Q: The target is the putative ribosomal N-acetyltransferase YdaF from Rhodobacterales: MRDIAYLTTARLVLRPLYHDDAEAIVAGVGNYDVAKWLAVVPFPYDHGDAEAFLTSSAAEPRRAWAICDADGLCGVISAQDELGYWLARPVWGRGYGREAAEAARDAAFADPTRKQLSVSHMVGNHRSERLIRSLGFRPVGTTRRRFRALGQDADTALYEMTRADWRRLRRTEQQGRATT

The starting design is a 73-residue minibinder: MKKKLKKVKAILDLKKIDGELRLIIAIEERKEDGRESFRLLKPEQQGKKLKVFSAERDGEVLVVDAEIEIIEE

Structure prediction before any mutation:
Amino acid sequence: MRDIAYLTTARLVLRPLYHDDAEAIVAGVGNYDVAKWLAVVPFPYDHGDAEAFLTSSAAEPRRAWAICDADGLCGVISAQDELGYWLARPVWGRGYGREAAEAARDAAFADPTRKQLSVSHMVGNHRSERLIRSLGFRPVGTTRRRFRALGQDADTALYEMTRADWRRLRRTEQQGRATT
Amino acid sequence: MKKKLKKVKAILDLKKIDGELRLIIAIEERKEDGRESFRLLKPEQQGKKLKVFSAERDGEVLVVDAEIEIIEE
């Protein structure tokens, strides 16, 4: 399967990350309301952190995209071993998270060798919990993870979707779309 | 409001949204800081003229060089 560079939805373009995205990434994830929920994101988050992230993404073959609406980059999403994403605070509550994650989930399973996809959230992140469950992921436990912006460990809810789960979900979604 | 014809690199996709087939267009633009990015055209920004000079498939979308009519306020 060739790498898929672009995904589109009704309102979003998911495109490759560029080094020139560093400023927009700092502006988006460098907000503590965003960063505090993310294990690997430091705070304060500066341009050097964004450059390191962009360099790491380019050096490792990752399925990672900039999430862009009509006004530009408003988040980042990846779907390699684990689905992970953030959205800039001003675009919260618009359904963008589910829209982007649905596209990335389906792109990940377009690779026929993929057996499962994982996702997690800090316990108490109700926004992410609702999104993850709505995408069809099953809870599989909890663990402790270090959250860099908090400087401490926090309980983390773990979720999984197998290829079989994904196939069943897609059949239901296609049936629902066909009848509506 | 004004119409512009722009020769751009763009992403075209045909998606079923709310039971209707819609053309999704994202155009490549150079930002004020010199950075290139793709901007999604809202339906009200999509003009009627679209002339494709070349196309390459990337998954479900087409990456095109095209002349696209854009409606702006």

Where on the target does it sit?

A: It covers the target's N-terminal stretch from Asp3 to Glu23, including loop residues Tyr6 and Thr8, strand residues Val13 and Arg15, and Asp20 in a helix. It also meets the segment from Cys68 to Leu73. The structures and the changes in binding are both computer predictions, not lab measurements.

Q: Each design is compared with its parent, the best one so far. What does A26W, in the binder's second strand, do?

A: It ranks lower. Ala26 only grazes the target's Val13, and with tryptophan the model cannot place the binder reliably. There may be too little room for the large ring.

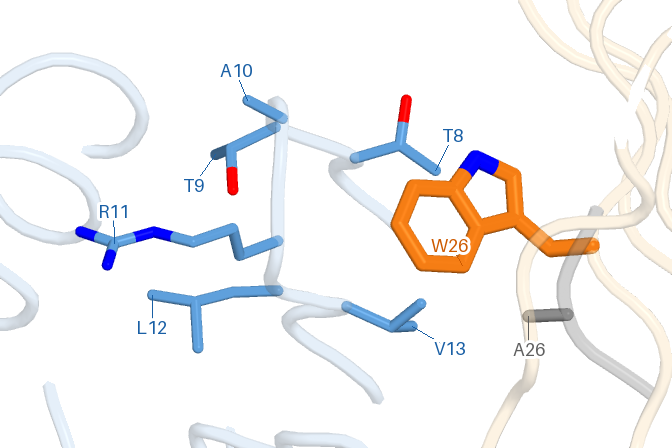
A26W is shown near target residues Thr8 to Val13, with the old side chain gray, the new one orange and the target's residues blue. These views use one predicted model apiece and draw its polar contacts as dashes; the text follows the consensus of the predictions, so the two can differ.

Q: What about D13E in the first strand with V63M in the fifth?

A: This design also ranks lower. In the parent, Asp13 hydrogen-bonds to the target's Thr8, and Val63 rests against the target's Tyr6. Longer side chains could disturb either fit, but the new pose is uncertain and neither mutation is tested alone.

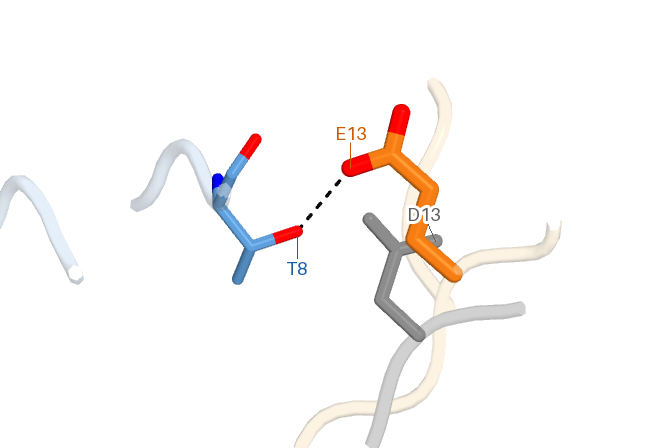
D13E is shown beside the target's Thr8.

Q: How does L40M, in the third strand, fare?

A: It ranks higher and becomes the parent. Leu40 lies against the target's Arg11 and Val13. Met40 keeps both, adds the target's Leu12 and Asp69, and forms a hydrogen bond between its own backbone and that of Asp69. The unbranched, flexible side chain probably fits better and lets the backbones approach. Elsewhere, the binder's Ile24 gains contact with target Ala10, and its Asp58 settles against target Tyr6.

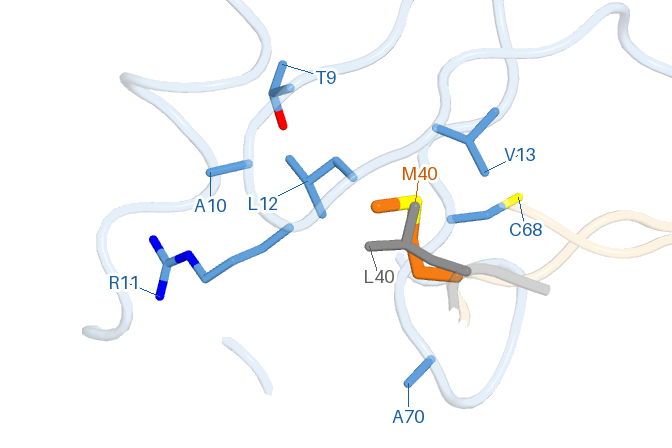
L40M is shown among target residues Thr9 to Val13, Cys68 and Ala70.

Q: And I17V, in the first strand, together with M40R?

A: By the model, the pair is far less likely to bind, and no dependable pose emerges. Valine shortens the side chain that meets the target's Ala10, while arginine puts a positive charge where Met40 lies against the target's Arg11 and Val13. Repulsion is plausible, but either mutation could contribute.

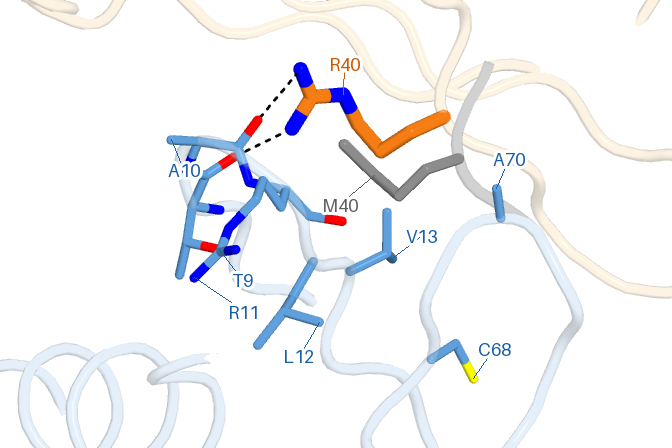
M40R is shown with target residues Thr9 to Val13, Cys68 and Ala70.

Q: What happens with A26M?

A: The design ranks far lower. In this parent, Ala26 sits against the target's Val13, and methionine leaves the binder's placement unresolved. Taken with tryptophan, this suggests a space suited to a small side chain.

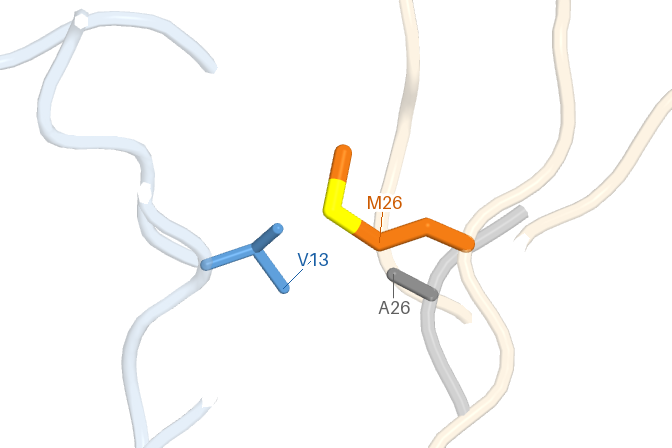
A26M is shown next to the target's Val13.

Q: How does M40Q compare?

A: It ranks lower. Gln40 hydrogen-bonds to the target backbone at Thr9 and Leu12 and still touches Arg11, but gives up methionine's contacts with Val13 and Asp69. Some packing by the binder's Ile24, Ala26 and Asp58 also goes, though Asp58 now reaches the target's Ile4. The new polar bonds apparently do not repay the lost fit.

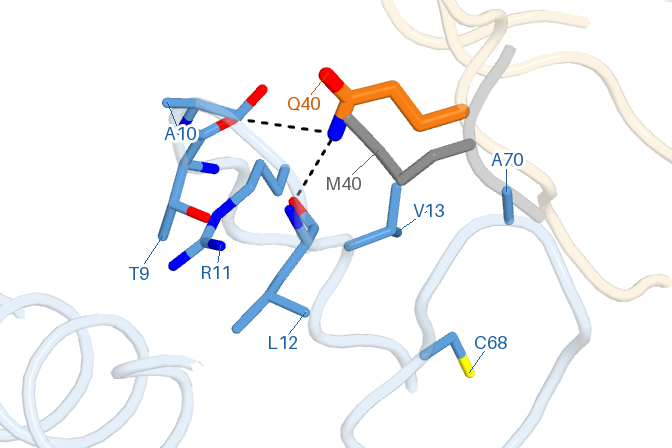
M40Q is shown among target residues Thr9 to Val13, Cys68 and Ala70.

Q: What about the neighboring position, with R39E?

A: That ranks far lower. Arg39 leans on the target's Ala70, and the glutamate version has no trustworthy pose. Ala70 is flanked by the target's Asp69 and Asp71, so a negative charge may be unwelcome there.

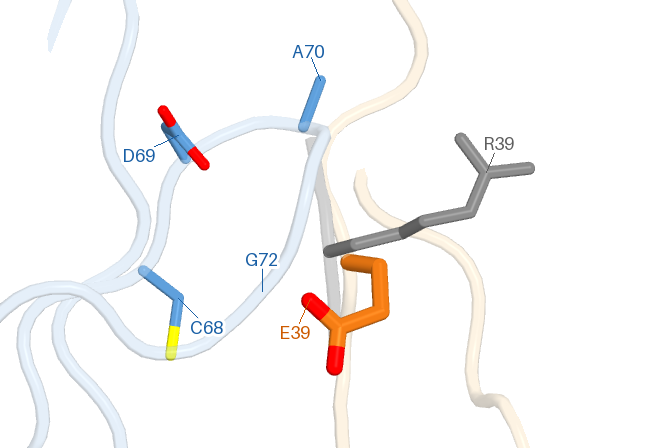
R39E is shown with the target's Cys68, Asp69, Ala70 and Gly72.

Q: And R39D combined with the loop mutation K42Y?

A: The combination ranks lower. Arg39 and Lys42 both contact the target's Ala70, whereas Asp39 only brushes it and Tyr42 finds no consistent partner. The binder shifts, gaining contacts such as a salt bridge from its Glu36 to target Arg15, and losing others, including that of its Ala26 with target Val13. Removing positive charges beside an acidic loop may be the cost, though the two effects cannot be separated.

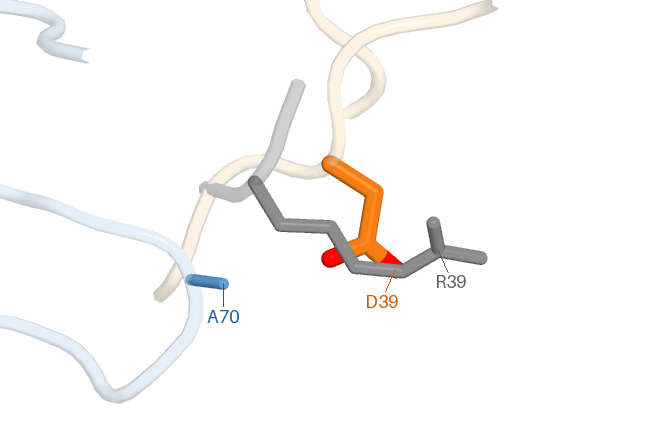
R39D is shown near the target's Ala70, with the old binder laid onto the new pose.

Q: What does I17Y do?

A: The model rates it less likely to bind. Like isoleucine, Tyr17 lies against the target's Ala10, and it adds a hydrogen bond to that residue's backbone. The contacts do not explain the drop.

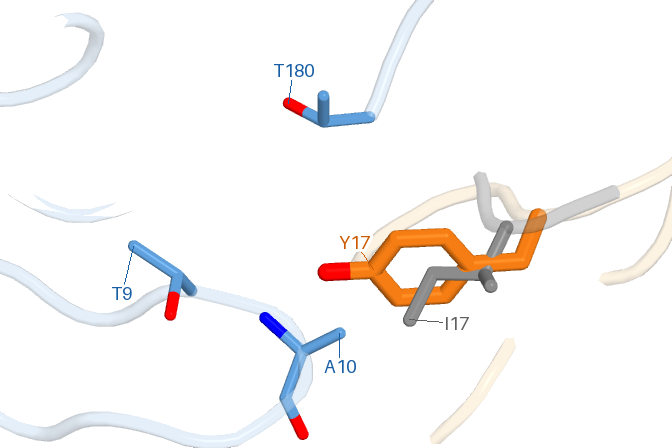
I17Y is shown with the target's Thr9, Ala10 and Thr180.

Q: How about K15T, in the first strand, with R39L?

A: This one ranks far lower, and its position on the target is unclear. The parent's Lys15 runs along target Thr8 and Thr9 and hydrogen-bonds to the Thr8 backbone. Threonine may be too short for that, while leucine removes the charge near the target's Ala70. Either could matter.

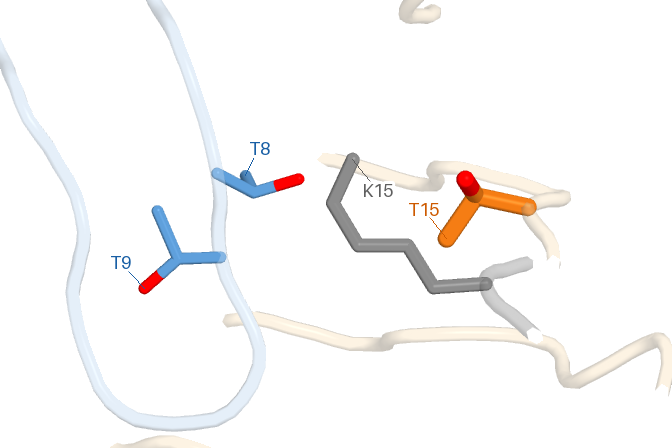
K15T is shown beside the target's Thr8 and Thr9.

Q: What of K15Y with V61Y, in the fifth strand?

A: Binding is predicted to be far less likely. Rings replace both the slender Lys15 and Val61, which only skims the target's Tyr6 and Thr8. Crowding around Thr8 is possible, but there is no reliable pose to show it or to single out one mutation.

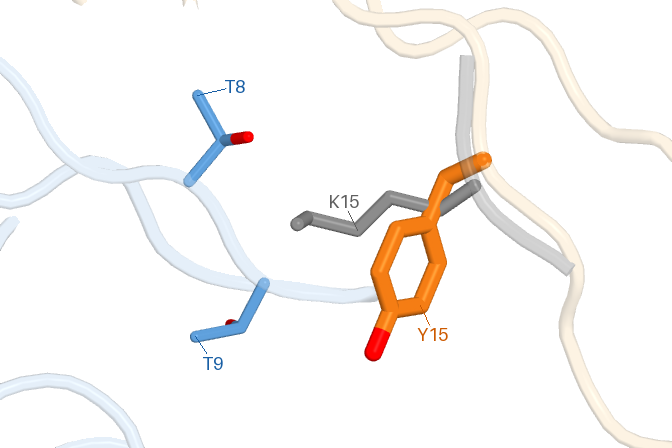
K15Y is shown by the target's Thr8 and Thr9, with the variant laid onto the earlier design's pose.

Q: And V61R alone?

A: It ranks far lower, with no settled arrangement on the target. Valine's light contact with target Tyr6 and Thr8 need not mean spare room, and a long, charged side chain may be hard to accommodate there.

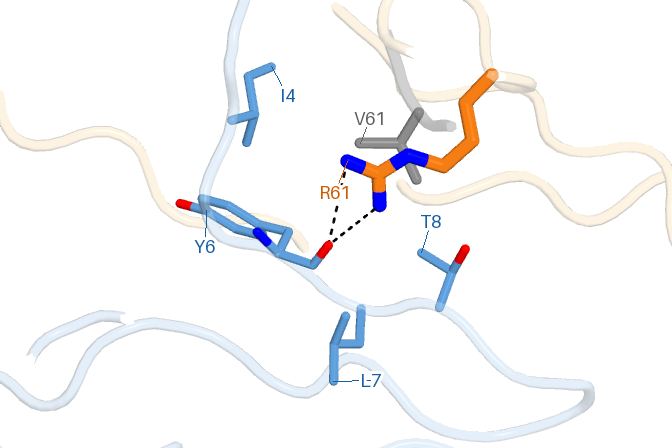
V61R is shown with the target's Ile4, Tyr6, Leu7 and Thr8.

Q: What happens with F38V in the third strand and D58N in the fourth?

A: The design ranks higher, and both mutations join Met40 in the parent. Phe38 contacts the target's Tyr6 and Arg15, and of these the smaller Val38 keeps Arg15. Asn58 retains aspartate's packing and hydrogen bond at target Tyr6 but lets go of Ala5. The binder's Val61 now rests on Tyr6, while its Ile24 loses target Ala10. Less bulk or less charge may help the binder settle around Tyr6, but neither mutation can be credited alone.

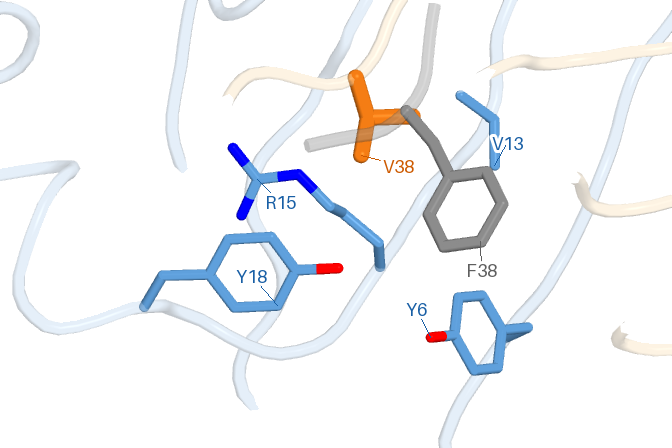
F38V is shown with the target's Tyr6, Val13, Arg15 and Tyr18.

Q: How does E36R, also in the third strand, fare?

A: It is more likely to bind, by the model, and is carried forward. Glu36 hardly reaches the target's Asp20, which shares its negative charge. Arg36 forms a salt bridge with Asp20, hydrogen-bonds to it through the binder backbone, and lies against the target's Tyr18. Reversing the charge probably turns a mismatch into an attraction.

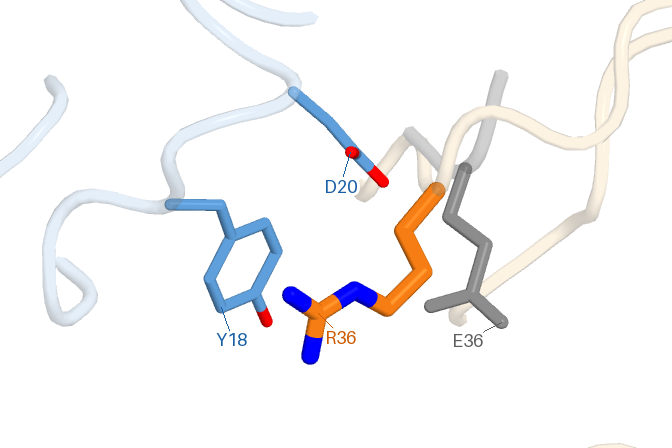
E36R is shown beside the target's Tyr18 and Asp20.

Q: What about I24K, in the second strand?

A: It falls far below the parent in rank. Ile24 sits against the target's Thr8, and with lysine the pose becomes uncertain. Partly burying a charge in place of a nonpolar side chain is a likely penalty.

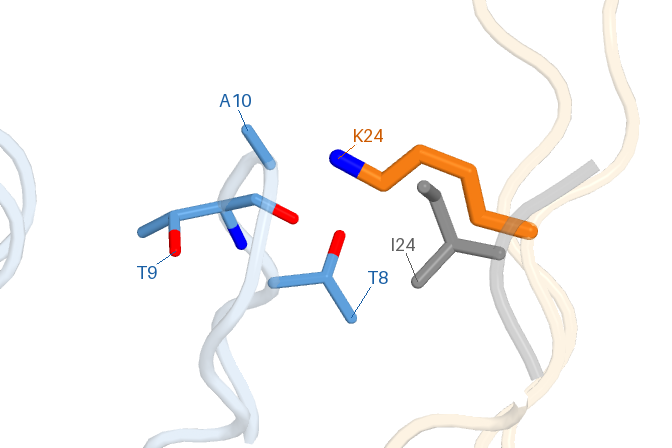
I24K is shown with the target's Thr8, Thr9 and Ala10.

Q: And K15Q with R35S, in the third strand?

A: Together they rank lower. Gln15 keeps lysine's hydrogen bond to the target's Thr8 backbone and its contact with Thr9, and trades packing against Thr8 for a bond to its side chain. Ser35 still touches target Asp20 but lacks arginine's salt bridge to target Glu23. That loss is a plausible cause, though R35S is not tested separately.

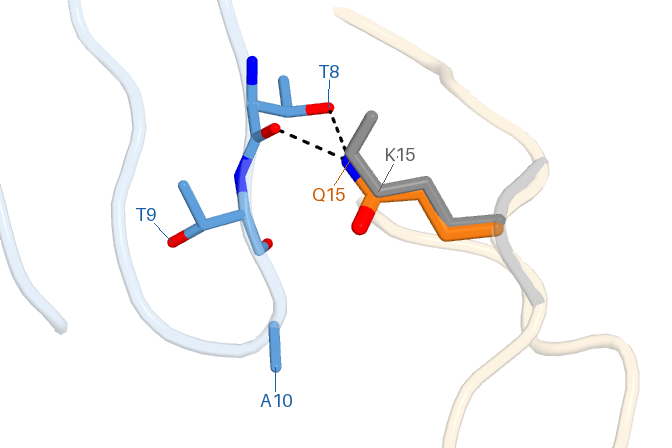
K15Q is shown with the target's Thr8, Thr9 and Ala10.

Q: What does K15V do by itself?

A: It ranks lower. Val15 makes only glancing contact with the target's Thr8, losing lysine's hydrogen bond and its contact with target Thr9. Reach and a hydrogen-bond donor both seem useful here.

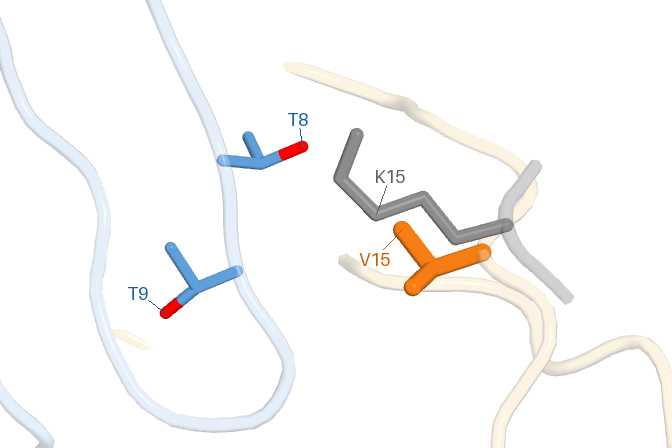
K15V is shown next to the target's Thr8 and Thr9.

Q: How does R36H compare?

A: The model finds it less likely to bind. His36 keeps the contact with target Tyr18 and the backbone hydrogen bond to target Asp20, but the salt bridge disappears, as does the contact between the binder's Val38 and Tyr18. Histidine is shorter and mostly neutral, which suggests that arginine's charge and reach matter.

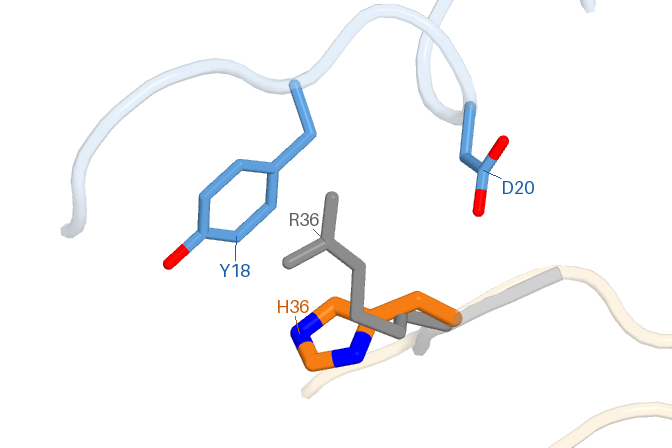
R36H is shown beside the target's Tyr18 and Asp20.

Q: Which design ranks highest overall?

A: The one carrying E36R, F38V, L40M and D58N, which ranks far above the start and has a confidently predicted interface. Its sequence is: MKKKLKKVKAILDLKKIDGELRLIIAIEERKEDGRRSVRMLKPEQQGKKLKVFSAERNGEVLVVDAEIEIIEE

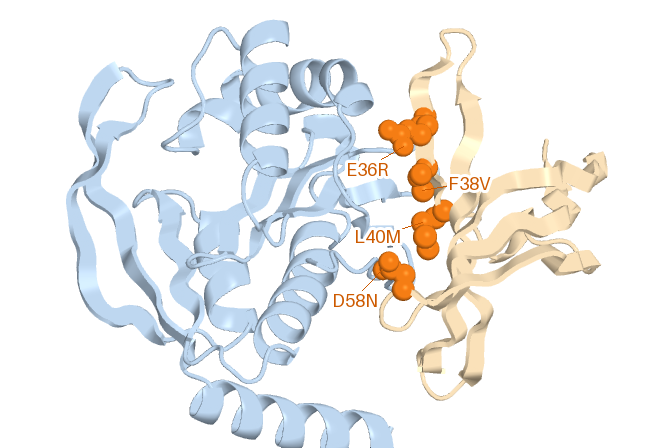
The whole final complex is shown with the target pale blue, the binder pale orange and the side chains that differ from the start as orange spheres.

Q: So what does this target want from a binder?

A: On the binder's third strand, the predictions favor flexible, nonpolar Met40 between the target's Arg11 to Val13 stretch and Asp69. They also favor positive side chains near acidic ones: Arg36 at target Asp20, Arg35 at target Glu23, and Arg39 and Lys42 by the target's Ala70 loop. The evidence for Arg35 and Lys42 comes only from paired mutations.

Along the target's Thr8 to Ala10, the favored binder supplies hydrogen bonds from Asp13 and Lys15 and nonpolar contacts from Ile17 and Ile24. It surrounds the target's Tyr6 with Ile11, Val61, Val63 and Asn58, and Asn58 is favored together with Val38, which meets target Arg15 and Tyr18.

The predictions disfavor bulk at binder position 26, tyrosine at 17, valine at 15, positive charge at 24 or 61, negative charge at 39 and polar replacements at 40. Extra hydrogen bonds alone, as with Gln40 and Tyr17, are not enough to improve predicted binding.